# Minibinder mutants against an SRPBCC family protein

The target, a bacterial SRPBCC family protein: MAVLNVHSRRLPAAAEQVGVLLDSLASPADRLWPHQTWPSMRFDRPLEVGAVGGHGPIRYRIEAYLPGRWIRFRFTAPRGFDGFHEYIVRESSDGHATLQHLCTMRLRGSARLTWPLFYRPLHDALIEDSIDLAEWAATAASQPTGRWTYQVRLLRALSGRIRRRAARGHSQHLTPPIDGGDPKSAKRH

The starting binder: SKKIVKEIIEDFEIFRAFVQELYDKAEKNNKEDPTDFSKRAVAWLKSMLVSLDAILKILRETLAAM

A model of the two together, with the target as the first chain:
Amino acid sequence: MAVLNVHSRRLPAAAEQVGVLLDSLASPADRLWPHQTWPSMRFDRPLEVGAVGGHGPIRYRIEAYLPGRWIRFRFTAPRGFDGFHEYIVRESSDGHATLQHLCTMRLRGSARLTWPLFYRPLHDALIEDSIDLAEWAATAASQPTGRWTYQVRLLRALSGRIRRRAARGHSQHLTPPIDGGDPKSAKRH
Amino acid sequence: SKKIVKEIIEDFEIFRAFVQELYDKAEKNNKEDPTDFSKRAVAWLKSMLVSLDAILKILRETLAAM
């Protein structure tokens, strides 16, 4: 069973600013992963190709990393998740960035049931919270400090599973980095 | 086969342990700061645990009958 799950949002910030959020992943200053509500993303070492980690029962290894632009996590668990998930920071012609998260895999065995029934709903909620967090950080960067603090406090009080703001639309224009993997080569060597 | 059913049970058990952990955190948060959102999150995660337990019961009975 093939899966292509895409979350995409245009953010009110330049790609360099969004790229800083990407590079903060799994650090004490992580500003992209919603660790207040969800299990933290952790690795056995700083972000680099070959780092091993994950979140909760979902384990993965960093397969590709272009600082500020792209990071790909190749699944090592759960059983039957044959593929990867990744963040991509795209430049738009208007000077704003688009932040994308993709999950590209073949499901094997029981994963064909556990993904659509259980993992996918939790995944979708987590990733939308992640992009929400990035949008708040991007909005704060484009606004005076006072407005940033008020907006952040208000949203943190309401965040988690509540999705009050209008959907941003899920742009499906994915442009993987130049050295990005072939989707068919999601198989491990 | 019997091996396949055992693997499926193991996969559901691993995932159930994760959902239980999420539920425990959500329930603690709801007790400390109850909101409409925290109540819905607890209800959603509880419903997921009930479904997983029902599936595991069926799978374990299937295995025992093999």
């Amino acid at each position: 069973m093939a899966v292509l799950n895409v979350h995409s949002r245009r953010l009110p910030a330049a790609a360099e600013q969004v790229g800083v959020l990407l590079d903060s992943l799994a650090s004490p200053a992580d500003r992209l992963w919603p660790h207040q509500t969800w299990p933290s993303m952790r690795f056995d070492r700083p972000l680099e190709v070959g780092a091993v980690g994950g979140h909760g029962p979902i384990r993965y290894r960093i397969e590709a990393y272009l600082p500020g632009r792209w990071i790909r996590f190749r699944f090592t668990a759960p059983r039957g998740f044959d593929g990867f998930h990744e963040y991509i920071v795209r430049e738009s012609s208007d000077g704003h960035a688009t932040l994308q998260h993709l999950c590209t895999m073949r499901l094997r065995g029981s994963a064909r049931l556990t993904w659509p029934l259980f993992y996918r709903p939790l995944h979708d909620a987590l990733i939308e919270d992640s992009i929400d967090l990035a949008e708040w950080a991007a909005t704060a960067a484009s606004q005076p400090t006072g407005r940033w603090t008020y907006q952040v406090r208000l949203l943190r009080a309401l965040s988690g599973r509540i999705r009050r703001r209008a959907a941003r639309g899920h742009s499906q224009h994915l442009t993987p980095p130049i050295d990005g993997g072939d989707p068919k080569s999601a198989k491990r060597h | 086969s019997k091996k396949i059913v055992k693997e499926i049970i193991e996969d559901f058990e691993i995932f159930r342990a994760f959902v239980q952990e999420l539920y425990d955190k959500a329930e603690k948060n709801n007790k400390e700061d109850p909101t409409d959102f925290s109540k819905r999150a607890v209800a959603w995660l509880k419903s997921m645990l009930v479904s997983l337990d029902a599936i595991l019961k069926i799978l374990r009975e299937t295995l025992a009958a093999m």

All structures and mutation effects here are inferred from computational predictions, not measured.

## Around target R79 and F118

Binder I8 rests against target S110, E10 forms a salt bridge with target R79, and D11 both pairs with R79 and hydrogen-bonds to S110. If the starting binder acquires I8→Q, E10→A and D11→F, which way does binding move?

Prediction: Sharply downward. No reliable binding arrangement emerges. Lost acidic partners for R79 are a plausible cause, though the mutations are not separated. The starting binder remains the incumbent, the best design so far, on which each mutant is built.

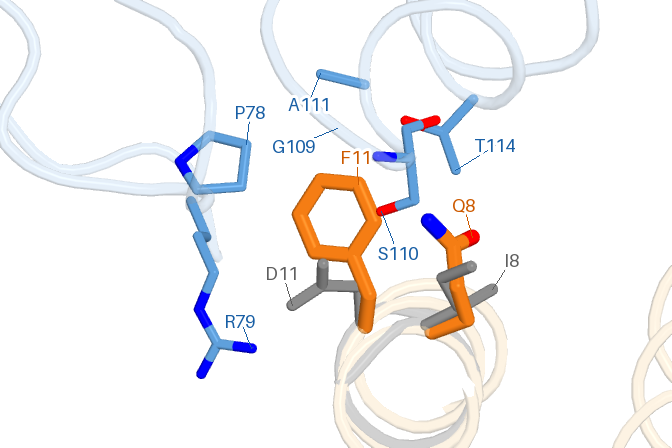
D11→F and I8→Q overlaid on the earlier pose near target R79 and S110, with old side chains gray, new ones orange and target residues blue. Throughout, dashed lines are the polar contacts of just the one model drawn; the discussion ignores those that don't recur across predictions.

Binder L45 only grazes target L122. Is complex formation favoured or disfavoured by L45→S?

Prediction: Neither, so the incumbent stays. Serine makes no lasting contact, and the binder shifts, gaining contacts along its first helix while losing some on both helices. The leucine probably contributes little.

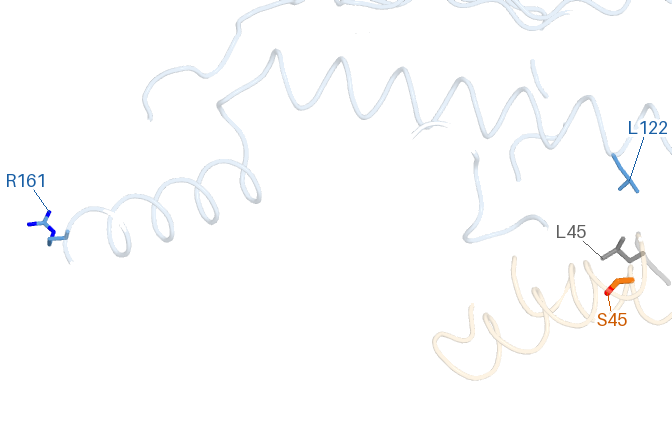
L45→S with target L122 and R161.

Binder F15 lies against target F118, Y119 and L122; binder F18 covers target P39, G56, P57 and L122; binder R40 has no regular partner. If we introduce F15→H, F18→R and R40→K, does binding go down?

Prediction: Yes, it drops steeply. The binder cannot be placed with confidence, perhaps because polar and charged groups are costly to bury against this largely nonpolar surface.

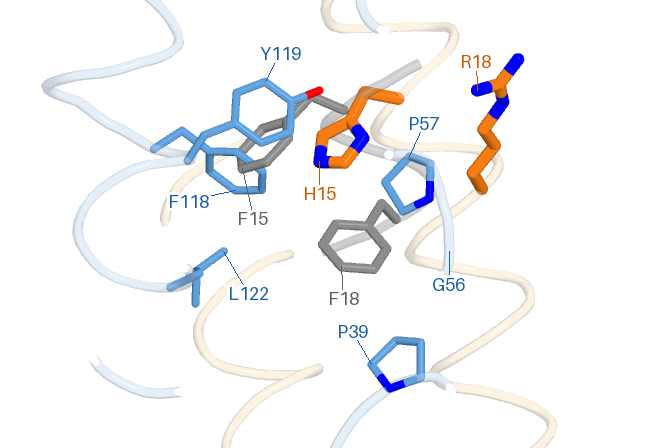
F15→H and F18→R among target P39, P57, F118, Y119 and L122.

Binder F15 and L52 both touch target F118, while binder W44 sits on target P121 and L122. Where does a mutant with F15→Y, W44→M and L52→W stand relative to the incumbent?

Prediction: Far behind. Its position on the target is uncertain. An added hydroxyl, a lost aromatic surface or crowding near F118 could each be responsible.

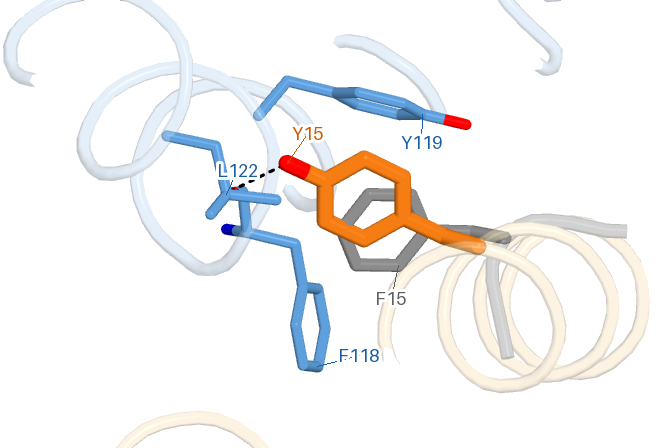
F15→Y beside target F118, Y119 and L122.

Binder D11 links target R79 and S110. Would D11→L alone hurt the binder's grip?

Prediction: Yes, it would weaken greatly. No dependable complex results. Leucine is not much larger than aspartate but forms neither the salt bridge nor the hydrogen bond, suggesting that this site needs polar chemistry.

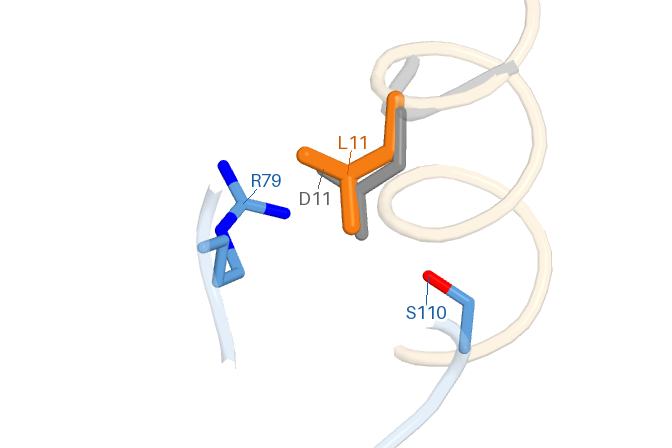
D11→L overlaid on the earlier pose, with target R79 and S110.

Binder E7 leans on target R79, I8 meets target S110, and L45 brushes target L122. Suppose the incumbent acquires E7→Q, I8→N and L45→G: which way does binding move?

Prediction: Downward. The docking becomes uncertain. Less negative charge near R79, less nonpolar surface at position 8 or a helix loosened by glycine might explain it.

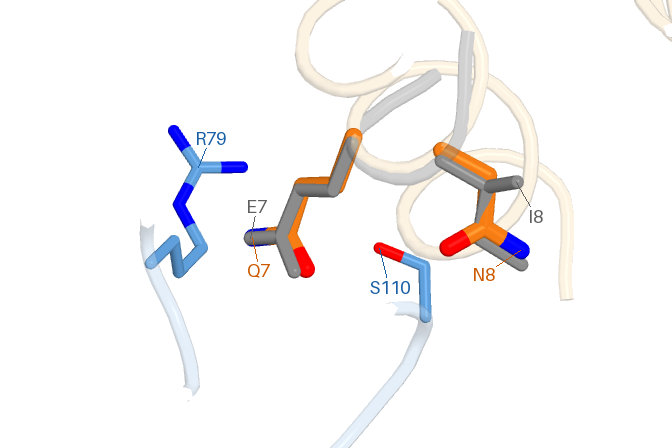
E7→Q and I8→N overlaid on the earlier pose, with target R79 and S110.

Binder E10 pairs with target R79, F12 touches target T114 and F118, and binder L52 also meets F118. Do E10→Y, F12→W and L52→E favour or disfavour the complex?

Prediction: They strongly disfavour it. There is no trustworthy structure to inspect, but removing a salt bridge and placing a charge against an aromatic ring are both likely costs.

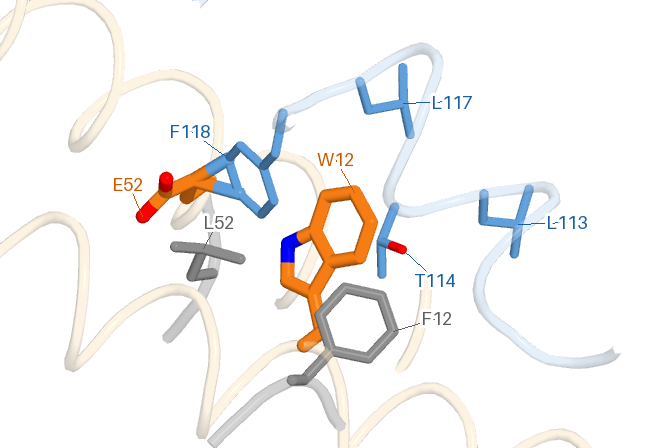
F12→W and L52→E near target L113, T114, L117 and F118.

Binder D11 offers a charge to target R79 and a hydrogen bond to target S110. If we introduce D11→S, does binding go down?

Prediction: Yes, it drops. The mutant finds no convincing placement. Serine can hydrogen-bond but is shorter and uncharged, so polarity alone seems insufficient.

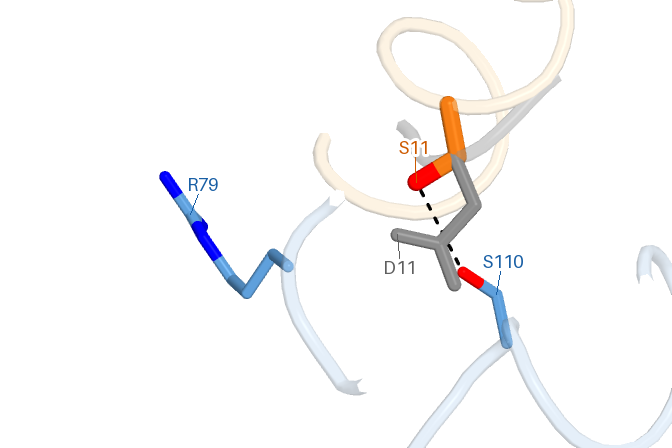
D11→S beside target R79 and S110.

## The ends of the contact surface

Binder F37, on the second helix, has no consistent contact with the target. Where does the F37→K mutant stand relative to the incumbent?

Prediction: Ahead, and it becomes the incumbent. The binder shifts, and K37 skims target H173 and T175. Such faint contacts do not explain the gain, although lysine may suit an exposed position better than phenylalanine.

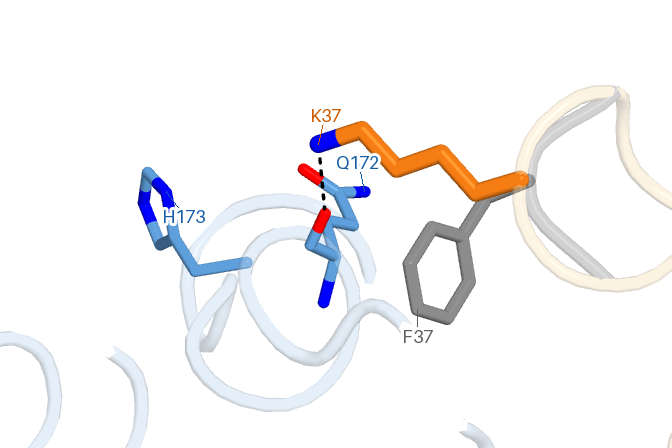
F37→K near target Q172 and H173, with the old binder overlaid on the new pose.

Binder E10 pairs with target R79, K37 lies just within reach of target H173 and T175, and binder S51 meets target F118. Would E10→W, K37→L and S51→F hurt the grip?

Prediction: Yes, severely. The complex is no longer well defined. Either lost charge could matter, as could a bulky ring in the space serine occupies.

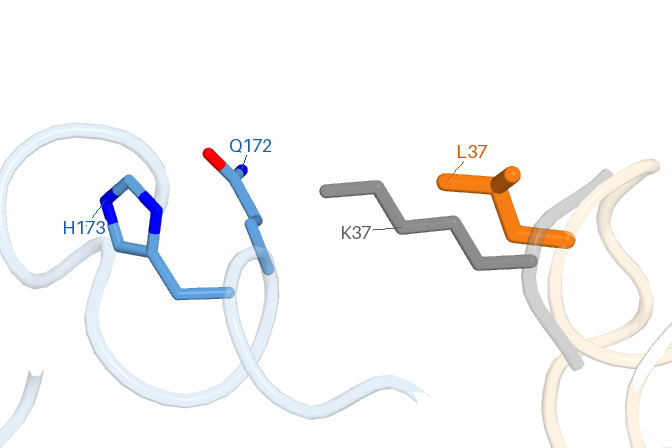
K37→L overlaid on the earlier pose, with target Q172 and H173.

Binder I8, early in the first helix, touches only target S110. If the incumbent acquires I8→W, which way does binding move?

Prediction: Sharply upward, and W8 is carried forward with K37. Tryptophan spreads over target G109, S110 and L113. As the binder shifts, its E7 gains a salt bridge with target R79 and its D11 settles against S110. The broad ring probably covers the start of this target helix better than isoleucine can.

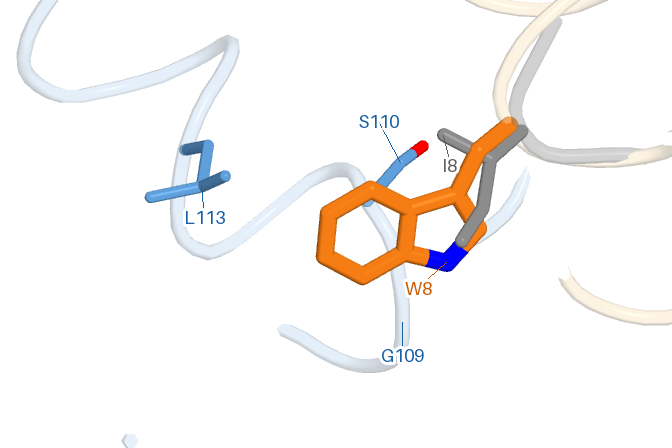
I8→W against target G109, S110 and L113.

With W8 present, binder D11 nestles against target R79 and S110, keeping its salt bridge and hydrogen bond. Is complex formation favoured or disfavoured by D11→S in this setting?

Prediction: Strongly disfavoured. Serine keeps the hydrogen bond to S110 but lets go of R79. Binder E7 also loses its packing against that arginine, and binder E10 its salt bridge. Aspartate appears to hold R79 where the neighbouring acids can reach it.

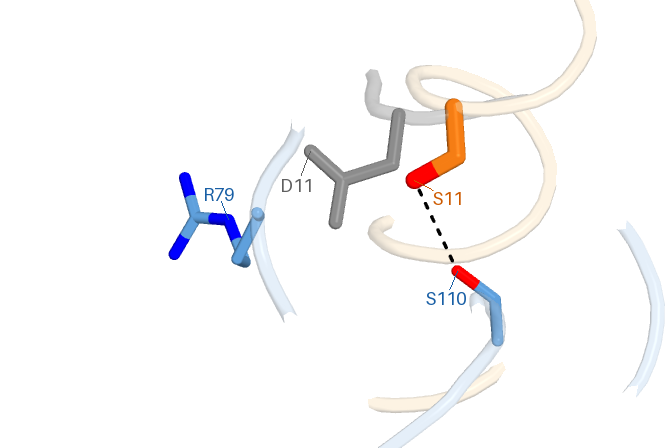
D11→S with target R79 and S110.

## The nonpolar centre and neighbouring loops

Binder F15 contacts target F118, Y119 and L122. Binder K25 touches target T37 and hydrogen-bonds to the backbone of target Q36, while binder L45 scarcely reaches L122. If we introduce F15→L, K25→M and L45→Y, does binding go down?

Prediction: No, it rises greatly, and all three mutations join the incumbent. L15 fits against target T114, F118 and Y119, M25 lies along target T37, W38 and P39, and Y45 rests on target L122. In the shifted complex, binder I14 reaches target P57 and binder F18 adds target I58 and Y119, while binder F12 leaves F118. Broader nonpolar packing is the likely benefit, but no single mutation can take the credit.

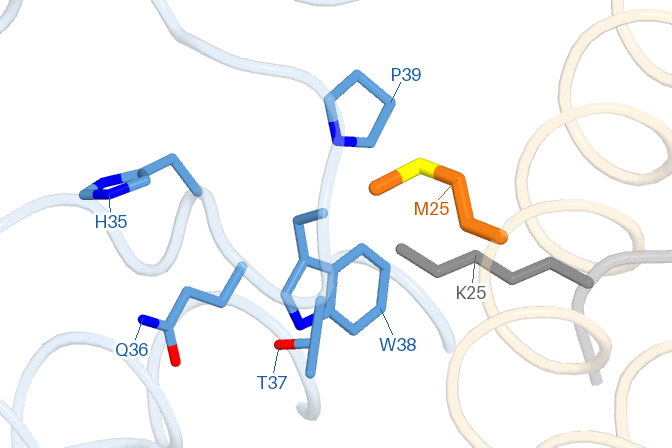
K25→M beside the target loop from H35 to P39.

Binder F12 now rests only on target T114. Where does the F12→D mutant stand against the incumbent?

Prediction: Far behind. Aspartate hardly reaches T114, and the binder moves: its W8 parts from target G109 and its D11 from target S110. The phenylalanine seems to brace its neighbours, so a residue with little direct contact can still matter.

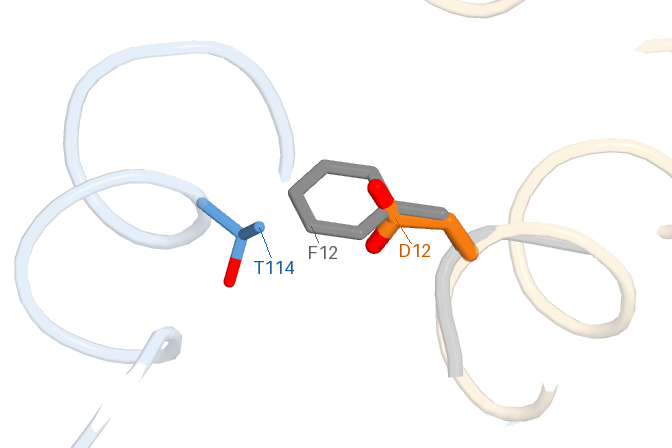
F12→D near target T114, with the old binder overlaid on the new pose.

Binder I14 sits against target P57. Would I14→Q hurt the grip?

Prediction: No, binding should hold steady, and the incumbent keeps I14. Glutamine still meets P57, though binder F18 loses touch with target I58. This contact apparently tolerates a polar side chain.

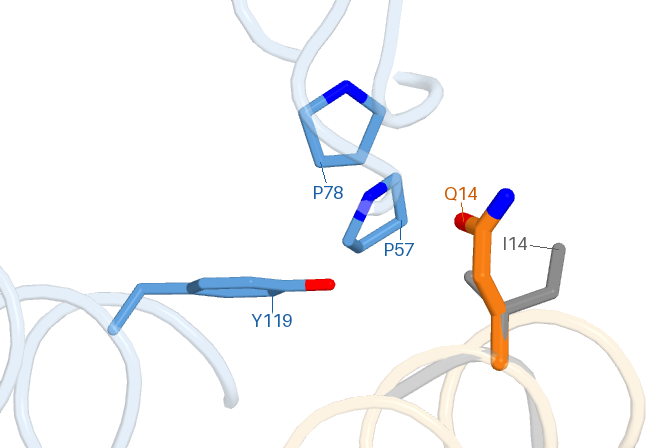
I14→Q with target P57, P78 and Y119.

Binder D11 engages target R79 and S110, L15 meets target T114, F118 and Y119, and binder L52 adjoins F118. Should the incumbent acquire D11→Y, L15→S and L52→F, which way does binding move?

Prediction: Steeply downward. No credible docking remains. This agrees with the other replacements of D11, although lost packing at position 15 or extra bulk at 52 may contribute.

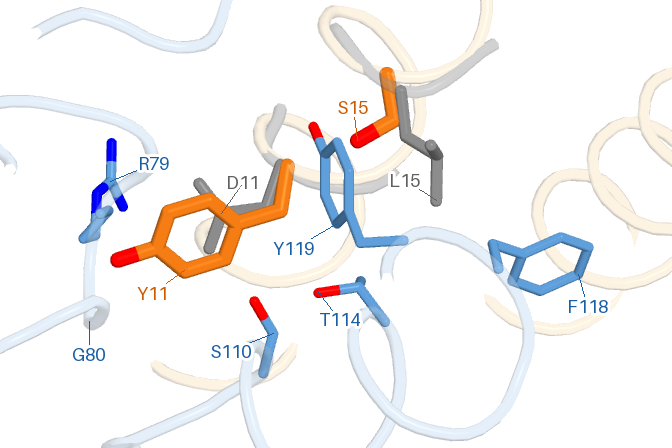
D11→Y and L15→S overlaid on the earlier pose near target R79, S110, F118 and Y119.

Binder I55 touches target F118. Does I55→V favour or disfavour complex formation?

Prediction: Neither, and I55 stays. The shorter valine has no persistent contact, and binder F18 slips from target I58. Other binder residues still surround F118, which may make the loss affordable.

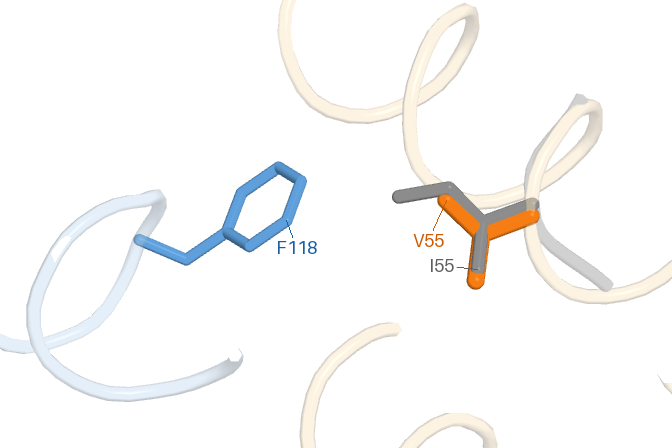
I55→V beside target F118.

Binder F18 lies among target P39, G56, P57, I58, Y119 and L122. If we introduce F18→Y, does binding go down?

Prediction: No, it stays about level, and the incumbent is unchanged. The binder shifts, yet tyrosine keeps the same partners. The shared aromatic ring probably does the work, with little effect from the hydroxyl.

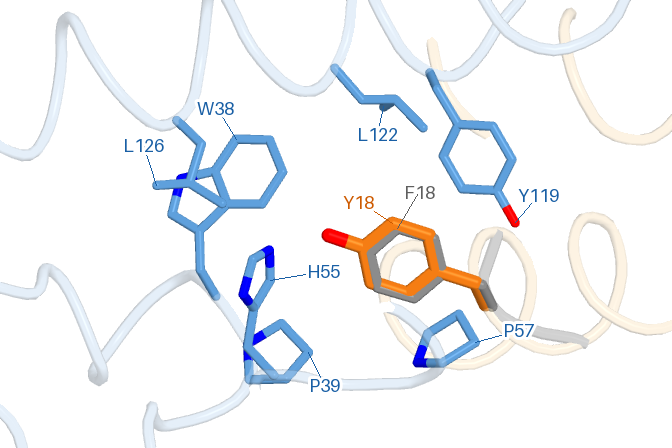
F18→Y among target W38, P39, P57, Y119 and L122.

## What this target wants from a binder

The design with the best predicted binding, far ahead of the start, carries I8→W, F15→L, K25→M, F37→K and L45→Y: SKKIVKEWIEDFEILRAFVQELYDMAEKNNKEDPTDKSKRAVAWYKSMLVSLDAILKILRETLAAM

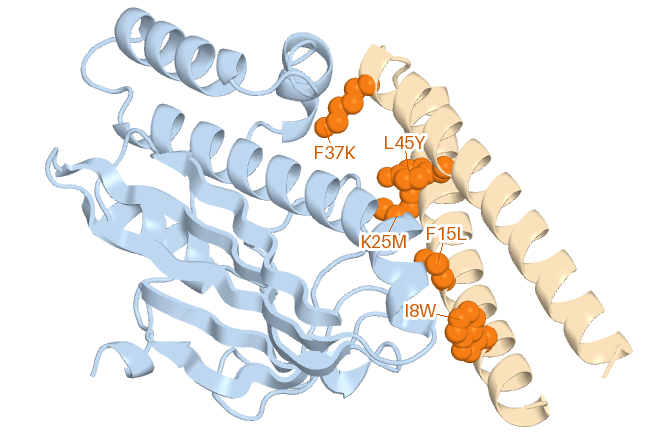
The whole final complex, with the target pale blue, the binder pale orange and side chains that differ from the start as orange spheres.

The predictions favour an acidic cluster facing target R79: aspartate at binder position 11, which also hydrogen-bonds to target S110, supported by glutamates at 7 and 10. Nearby, they favour tryptophan at 8 over target G109, S110 and L113, and phenylalanine at 12 against target T114.

Further along, they favour nonpolar packing. Binder L15, M48 and L52 surround target F118, and phenylalanine or tyrosine at binder position 18 spans the target's loops and helical face. Binder L22 and M25 cover target W38 and P39, while binder W44 and Y45 meet target L122. Lysine is preferred to phenylalanine at binder position 37, and in the final model it forms a salt bridge with target D129.

Binder positions 14 and 55 tolerate glutamine and valine, respectively. The clearest things to avoid are replacing binder D11 with an uncharged residue and binder F12 with aspartate. Strongly polar or charged side chains at 15, 18 or 52, and extra bulk at 51 or 52, also look unfavourable, though those predictions come only from combined mutations.